# Redesigning a minibinder for 1-aminocyclopropane-1-carboxylate deaminase

The target is 1-aminocyclopropane-1-carboxylate deaminase from Burkholderia, possibly just one domain of it.

Target sequence: MPSCDETAAARWWQPPSSPTLVCIVGDDTLPAACCGALANRLAGVPQVALLSCAEPARLHALWLDARERMPAEAAQVERALGRLSRDVRLLLWSQQPASLDWVGGVHGHQTFVVRHCPLTCDETELRRAADAALTLLRSAMRLRIDAEY

Starting binder: MRFRASDARPTVFELGDGLVVLVFDDDDFDDDDDKAVSLEIEIDDDDSDYANFRIRIDDGSTVGVTARDSNGDVLRARAKKVGPNLVAIEFQ

Predicted structure:
């Protein structure tokens, strides 16, 4: 089945839902199987969503240059991030996470980085990314417990 | 840990470091639903059995709960509805 997703600027591997508090944002610097494999690992954890962003540095430039109309590819990323409530935390998963830093500014999401960026998509790297997401999720939950409403 | 709600079985996520999240179905928290949530907690060590405590979940309130396990040791937790279908429990 040929995939129009090959040209998609933003792709959901695990879409957000009501309990989602963390969204991992990966990009095309990751080995090709990484996002699918991580999504399989996270399939029972709706608190974590997984998004990939193609060519994030190029999309950043397009987003910055938009004055009256946002280009279609940058709009894909803006719409994808718009599905997340504002207190969702972004966790960047990339060999070049600085190229993704801008995504937190699109709708005002706090951004964090997976500390070890994978060159391969082996079990150790997938566990590391999943553990980083769970650590961030625990931190987000504790803040909500402490918050005044 | 084993968890039980009064009229639903939420999905339980043990996040580690004493943090547990309960996810309820969309229709478990209707506007007229002010039922208490009863939790049975199995402590994972050789000397502990189940601790049972009941909490009542209201929007925006943190509920402190104290229970005793079968050894007489005190279990302390905080529970709060932290989203539309989410209850967080933090054990201390």

Every structure and every change in binding described here comes from computation, not from measurement.

## 1. Phe13 to Pro

Binder Phe13, on strand 2, rests against the target's loop residues Pro46 and Gln47. What happens when it is swapped for Pro?

Result: The swap is predicted to be damaging, and the starting design remains the incumbent. The candidate cannot be placed on the target with confidence. Proline lacks a backbone NH and suits strands poorly, so it probably distorts the strand as well as removing the aromatic contact.

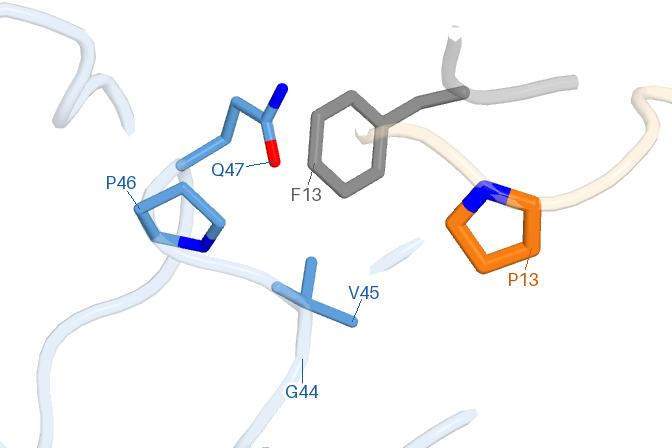
Binder Phe13 to Pro, overlaid on the incumbent's pose near target Pro46 and Gln47, with the old side chain gray, the new one orange and target residues blue. These views use one predicted model apiece and draw its polar contacts as dashes; the text goes by what most predictions agree on, which may be fewer bonds.

## 2. Lys80 to Ala

On strand 7, binder Lys80 hydrogen-bonds to the backbone of target Arg144, Ile145 and Ala147 and lies against Ile145 and Tyr149. How does Ala compare?

Result: The modelled interface improves, making this candidate the incumbent. Ala80 meets target Ile145 and Glu148. Binder Arg78 now leans on target Ile145 and Tyr149, and binder Leu15 reaches target Met141. The smaller side chain may let the surfaces settle together, outweighing the lost hydrogen bonds.

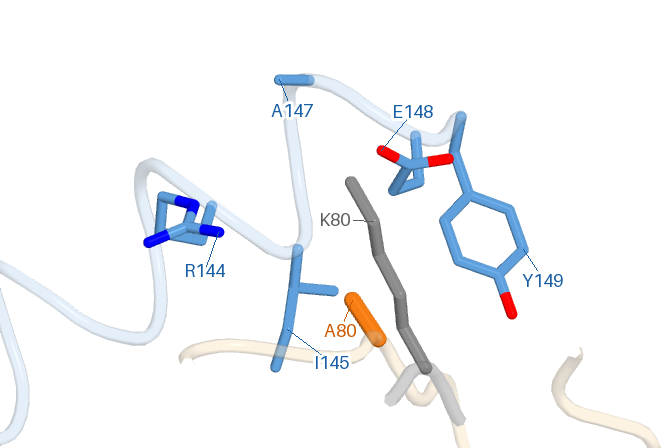
Binder Lys80 to Ala beside target Arg144, Ile145, Glu148 and Tyr149.

## 3. Asp17 to His, Arg78 to Gly, Glu90 to Gln

Binder Asp17, in a loop, and Glu90, on strand 8, form salt bridges with target Arg142. Arg78, on strand 7, pairs with target Asp146. What follows if they become His17, Gln90 and Gly78?

Result: This candidate is expected to be a much weaker binder, with no reliable pose, and is dropped. Losing these charge pairs is a likely cause, though their separate costs are unknown.

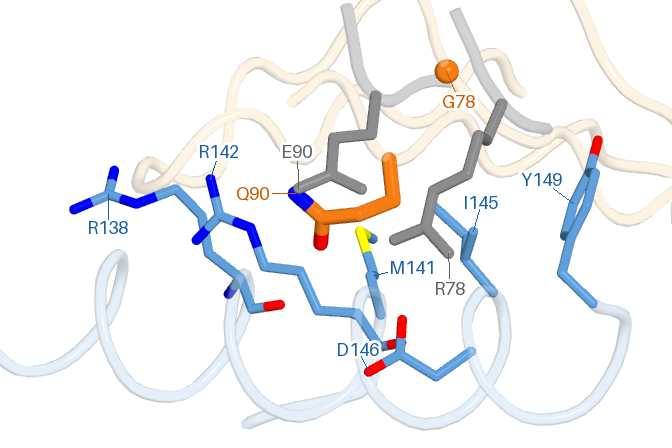
Binder Glu90 to Gln and Arg78 to Gly, overlaid on the incumbent's pose near target Arg142 and Asp146.

## 4. Phe13 to Gln, Leu15 to Met, Asn85 to Arg, Gln92 to Asn

Binder Phe13 covers target Gly44, Pro46 and Gln47, while its strand neighbour Leu15 sits against target Leu137 and Met141. Loop residues Asn85 and Gln92 make no lasting contact. How does the binder fare with Gln13, Met15, Arg85 and Asn92?

Result: The set is predicted to be advantageous and is carried forward. Gln13 hydrogen-bonds to target Gln47 and the Gly44 backbone. Met15 lies against target Leu137 and Arg138, retaining a backbone hydrogen bond to Arg138. Arg85 grazes target Ser18, and Asn92 stays clear. The new polar bonds may help, but no swap is tested alone.

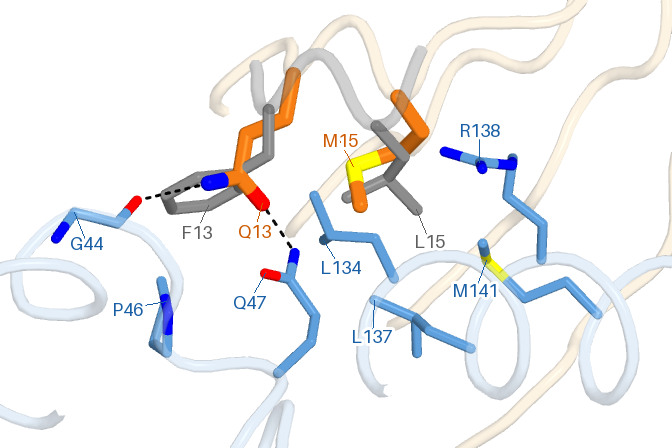
Binder Leu15 to Met and Phe13 to Gln with target Gly44, Gln47, Leu137 and Arg138.

## 5. Gly16 to Gln, Ala79 to Val, Gly83 to Asn, Leu86 to His

Binder Gly16 and Gly83 just brush target Arg138 and Arg144, respectively. Ala79 makes a backbone hydrogen bond to target Tyr149, and Leu86 nestles against target Pro19 and Leu21. What do Gln16, Val79, Asn83 and His86 do to these strand positions?

Result: The modelled interface deteriorates sharply, leaving no trustworthy pose, so the incumbent stays. Polar His86 may suit its nonpolar partners poorly, and the other swaps add bulk near the target.

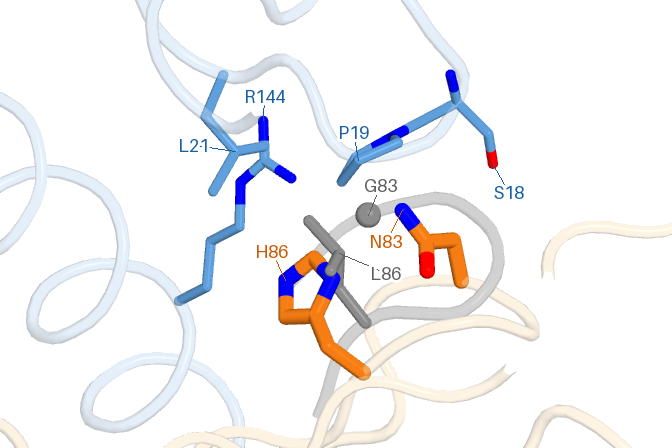
Binder Leu86 to His and Gly83 to Asn, overlaid on the incumbent's pose near target Pro19, Leu21 and Arg144.

## 6. Asp17 to Glu, Ser61 to Thr, Arg78 to Glu

Binder Asp17 makes a backbone hydrogen bond with target Arg142, Ser61 on strand 6 skims target Glu148, and Arg78 bridges to target Asp146. What is the effect of Glu17, Thr61 and Glu78?

Result: A far weaker binder is expected, its placement is uncertain, and the swaps are discarded. The charge reversal is the main suspect, since Glu78 would face another acid in target Asp146.

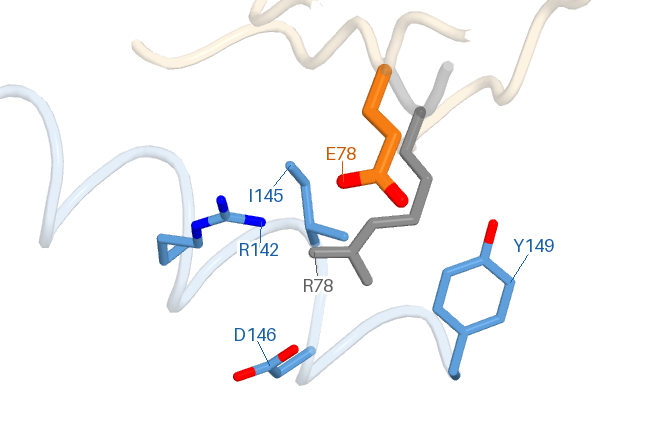
Binder Arg78 to Glu near target Ile145, Asp146 and Tyr149.

## 7. Gln13 to Phe, Met15 to Phe, Asp17 to Ser

Binder Gln13 bonds to target Gly44 and Gln47, Met15 contacts target Leu137 and Arg138, and Asp17 has its backbone bond to target Arg142. What comes of Phe13, Phe15 and Ser17?

Result: The combination is predicted to be very damaging, yields no dependable pose and is set aside. The starting design accommodates Phe13, so suspicion falls more on the rigid ring of Phe15 or the missing charge at 17.

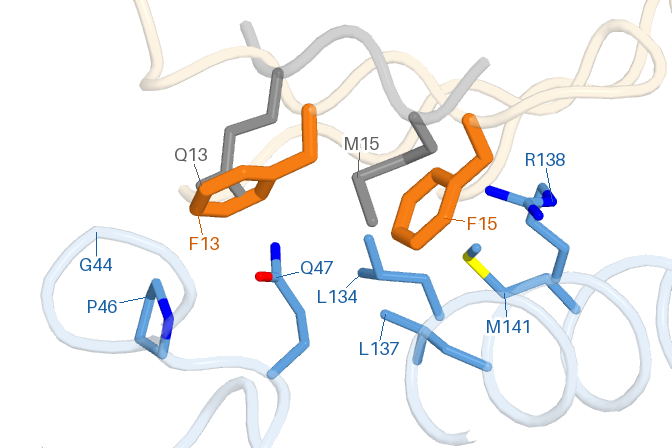
Binder Met15 to Phe and Gln13 to Phe, overlaid on the incumbent's pose near target Gln47, Leu137 and Arg138.

## 8. Val21 to Glu

Binder Val21, on strand 3, presses against target Met141. How does Glu behave here?

Result: The modelled interface deteriorates greatly, with no convincing pose, and Val21 stays. This lone swap probably forces a charge against nonpolar methionine, where it would lose water without gaining a partner.

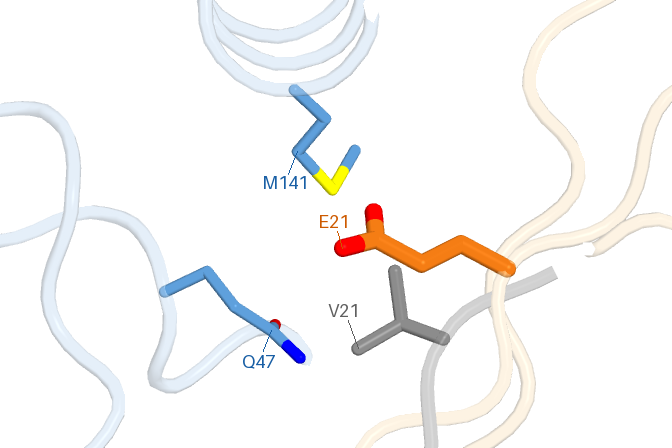
Binder Val21 to Glu, overlaid on the incumbent's pose near target Gln47 and Met141.

## 9. Ser61 to Thr, Ala80 to Lys, Arg85 to Asn

Binder Ala80 sits against target Ile145 and Glu148, while Ser61 and Arg85 lightly touch target Glu148 and Ser18, respectively. What if Thr61 arrives as Lys80 and Asn85 return?

Result: The incumbent holds, as this candidate is expected to be a much weaker binder and has no reliable pose. Renewed bulk at 80 would fit candidate 2. Yet the starting design carries both Lys80 and Asn85, so Thr61 or the changed surroundings may matter too.

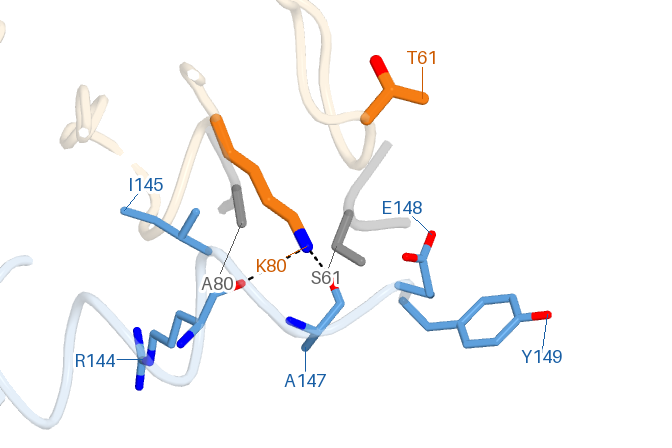
Binder Ala80 to Lys and Ser61 to Thr near target Ile145 and Glu148.

## 10. Gly83 to Ala, Glu90 to Asp

Binder Gly83 scarcely meets target Arg144. Glu90 pairs with target Arg142 but also lies near the like charge of target Asp146. What changes with Ala83 and Asp90?

Result: A stronger binder is expected, and it becomes the incumbent. Ala83 tucks against target Pro19 and Leu21, while the shorter Asp90 keeps the salt bridge without approaching Asp146 as closely. Added packing, reduced repulsion or both could explain the gain.

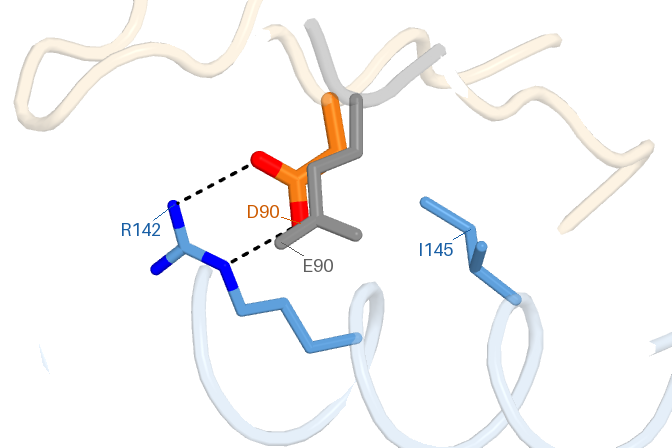
Binder Glu90 to Asp beside target Arg142 and Ile145.

## 11. Leu19 to Pro, Ala79 to Val, Val82 to Phe

Binder Leu19, on strand 3, lies along target Arg138, Met141 and Arg142. On strand 7, Ala79 bonds through its backbone to target Tyr149, and Val82 contacts target Met141 and Arg144. How do Pro19, Val79 and Phe82 fare?

Result: These swaps are predicted to be severely damaging and are not kept. No credible pose emerges. Proline may disrupt strand 3, and the larger residues may crowd strand 7 away from the target.

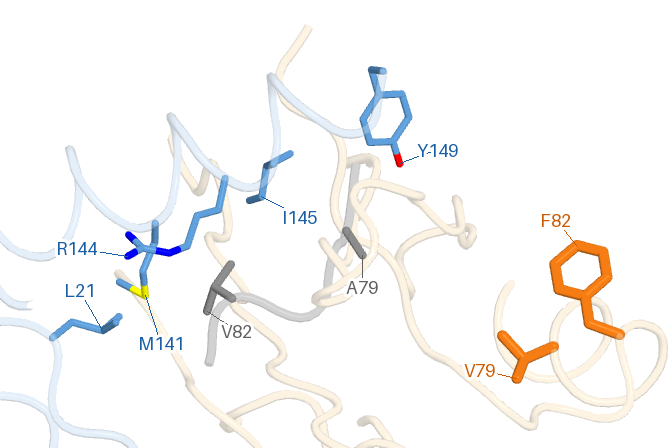
Binder Val82 to Phe and Ala79 to Val, overlaid on the incumbent's pose near target Met141, Arg144 and Tyr149.

## 12. Phe3 to Val, Asp26 to Glu, Ser48 to Thr

Binder Phe3, on strand 1, and loop residues Asp26 and Ser48 have no regular contact with the target. What do Val3, Glu26 and Thr48 bring?

Result: The swaps are predicted to be tolerated, with no clear gain, so the incumbent is unchanged. The new residues also stay off the interface, which probably explains the tie.

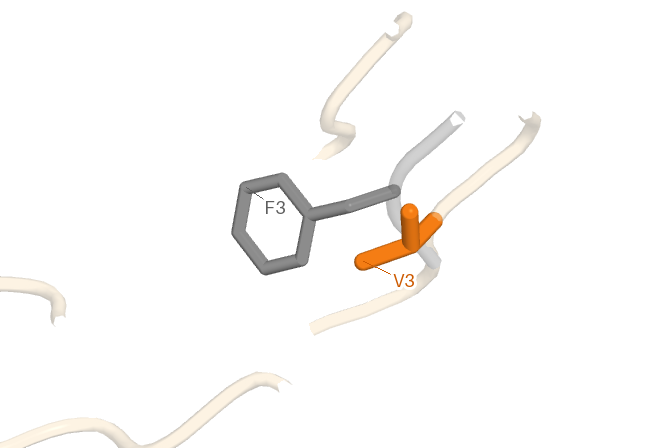
Binder Phe3 to Val, with no target residue close enough to draw.

## 13. Asp47 to Glu, Asn52 to Thr

Neither binder Asp47, in a loop, nor Asn52, on strand 5, steadily touches the target. What happens with Glu47 and Thr52?

Result: The modelled interface is essentially unchanged, and the incumbent remains. Neither new side chain engages the target, so these mild swaps presumably have little to act on.

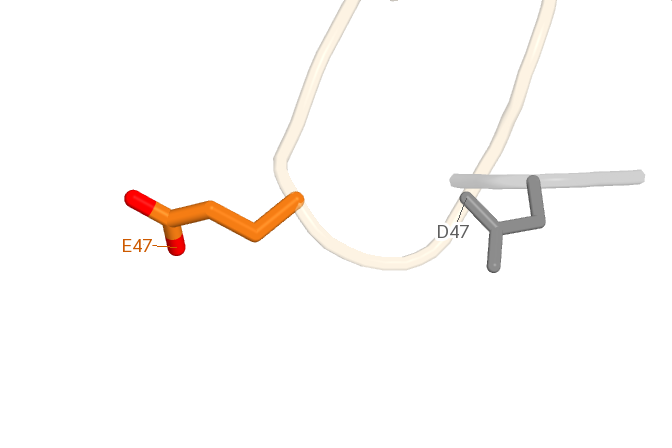
Binder Asp47 to Glu, with the old binder overlaid on the new pose and no target residue close enough to draw.

## 14. Ser6 to Asn, Gly18 to Asp, Phe53 to Val

Binder Gly18, in a loop, grazes target Arg142, while Ser6 in another loop and Phe53 on strand 5 make no stable contact. Where do Asn6, Asp18 and Val53 lead?

Result: This candidate is expected to be a stronger binder and takes over as incumbent. None of the new residues keeps in touch with the target, so the contacts do not explain the gain.

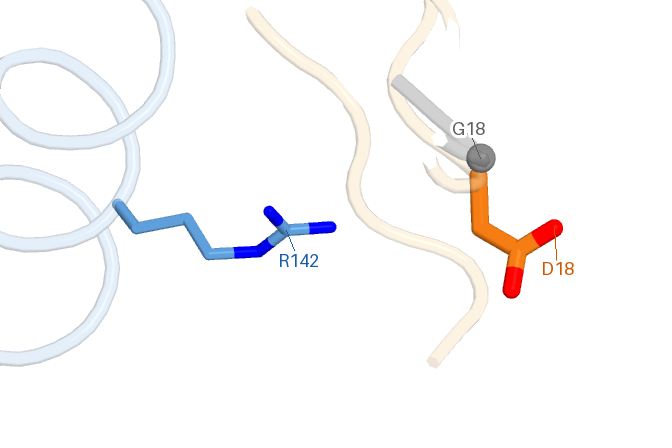
Binder Gly18 to Asp near target Arg142.

## 15. Leu19 to Val, Arg78 to Tyr, Ala83 to Asp

Binder Leu19 rests on target Arg138 and Arg142, Arg78 on target Ile145 and Tyr149 while pairing with Asp146, and Ala83 on target Pro19 and Leu21. What about Val19, Tyr78 and Asp83?

Result: The modelled interface deteriorates badly, the pose becomes uncertain, and the candidate is dropped. Tyr78 cannot form the salt bridge, Asp83 would bring charge to a nonpolar patch, and Val19 has less reach. Any of these could contribute.

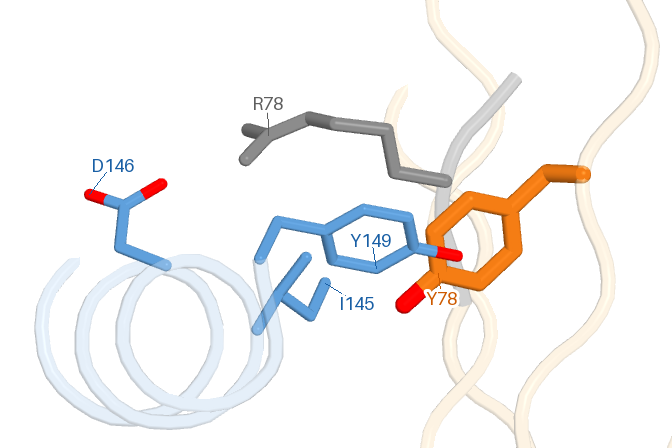
Binder Arg78 to Tyr, overlaid on the incumbent's pose near target Ile145, Asp146 and Tyr149.

## 16. Phe3 to Val, Val21 to Ala, Ser61 to Arg

Binder Val21 contacts target Met141, whereas Phe3 and Ser61 currently hold no steady contact. What is the effect of Val3, Ala21 and Arg61?

Result: The swaps are predicted to be advantageous, giving a new incumbent. Ala21 only brushes target Gln47 and Met141, Arg61 skims target Glu148, and Val3 stays away. Binder Thr62 gains packing and a backbone hydrogen bond with target Glu148, and binder Leu86 meets target Leu21. Binder Val82 loses its contact with target Met141 and its backbone bond to Arg144. A small shift in seating may be responsible, though no single swap can be credited.

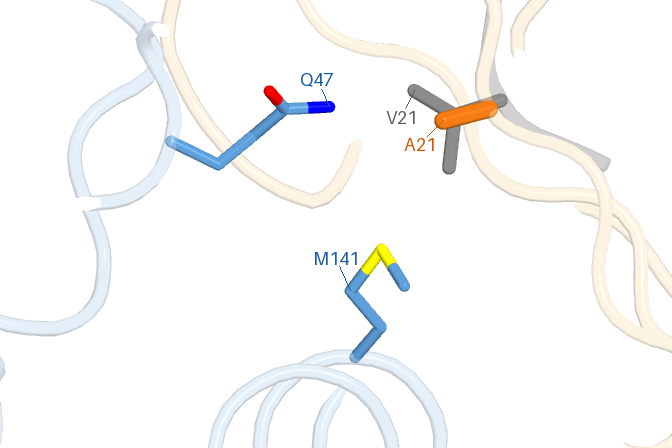
Binder Val21 to Ala beside target Gln47 and Met141.

## 17. Asp17 to Ile, Ala88 to Leu

Binder Asp17 holds target Arg142 through a salt bridge and a backbone hydrogen bond. Ala88, on strand 8, fits against target Met141 and Ile145. How do Ile17 and Leu88 compare?

Result: A much weaker binder is expected, so the incumbent stands. Ile17 loses touch with the target, while Leu88 keeps the same partners. Binder Val82 regains its backbone bond to target Arg144 and meets Ile145, but binder Thr62 releases target Glu148 and Leu86 leaves target Leu21. The lost bonds to Arg142 probably hurt, and Leu88 may also nudge the surfaces out of position.

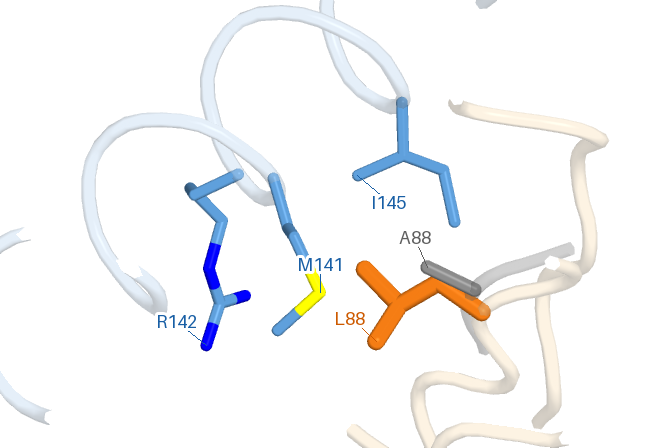
Binder Ala88 to Leu beside target Met141, Arg142 and Ile145.

## What this target wants from a binder

Candidate 16 is the best design overall, carrying the swaps from candidates 2, 4, 10 and 14 along with its own. Its interface is modelled with confidence, and it is expected to be a much stronger binder than the starting design.

Final binder: MRVRANDARPTVQEMGDDLVALVFDDDDFDDDDDKAVSLEIEIDDDDSDYANVRIRIDDGRTVGVTARDSNGDVLRARAAKVAPRLVAIDFN

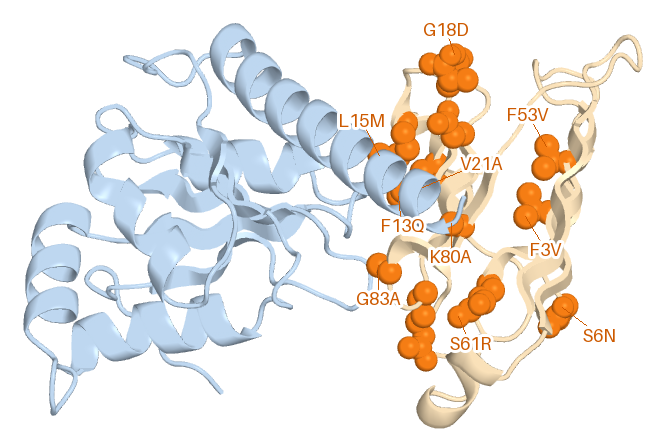
The final complex, with the target pale blue, the binder pale orange and side chains that differ from the start as orange spheres.

The predictions favor binder strands laid against the target's helical stretch from Leu137 to Glu148, with complementary charges. Binder Asp17 and Asp90 pair with target Arg142, and binder Arg78 with target Asp146. Every candidate replacing Asp17 or Arg78 fares much worse in the models, even with Glu17, although always alongside other swaps.

Around target Met141 and Ile145, the models prefer small nonpolar side chains: Ala at binder position 80, Ala or Val at 21, and, less certainly, Ala at 88. Binder Met15, Leu19 and Val82 supply further packing along the helix.

At the edges, the favored design offers nonpolar Ala83 and Leu86 to target Pro19 and Leu21, and polar Gln13 to target Gly44 and Gln47. Binder Thr62 and Ala79 secure target Glu148 and Tyr149 through backbone hydrogen bonds.

The clearest things to avoid, each tested alone, are proline at binder position 13, a long lysine at 80 and an acid at 21. Candidates with several swaps also suggest that the predictions disfavor an acid facing target Asp146, polar groups against target Pro19 and Leu21, and extra bulk at binder positions 15, 79, 82 and 88.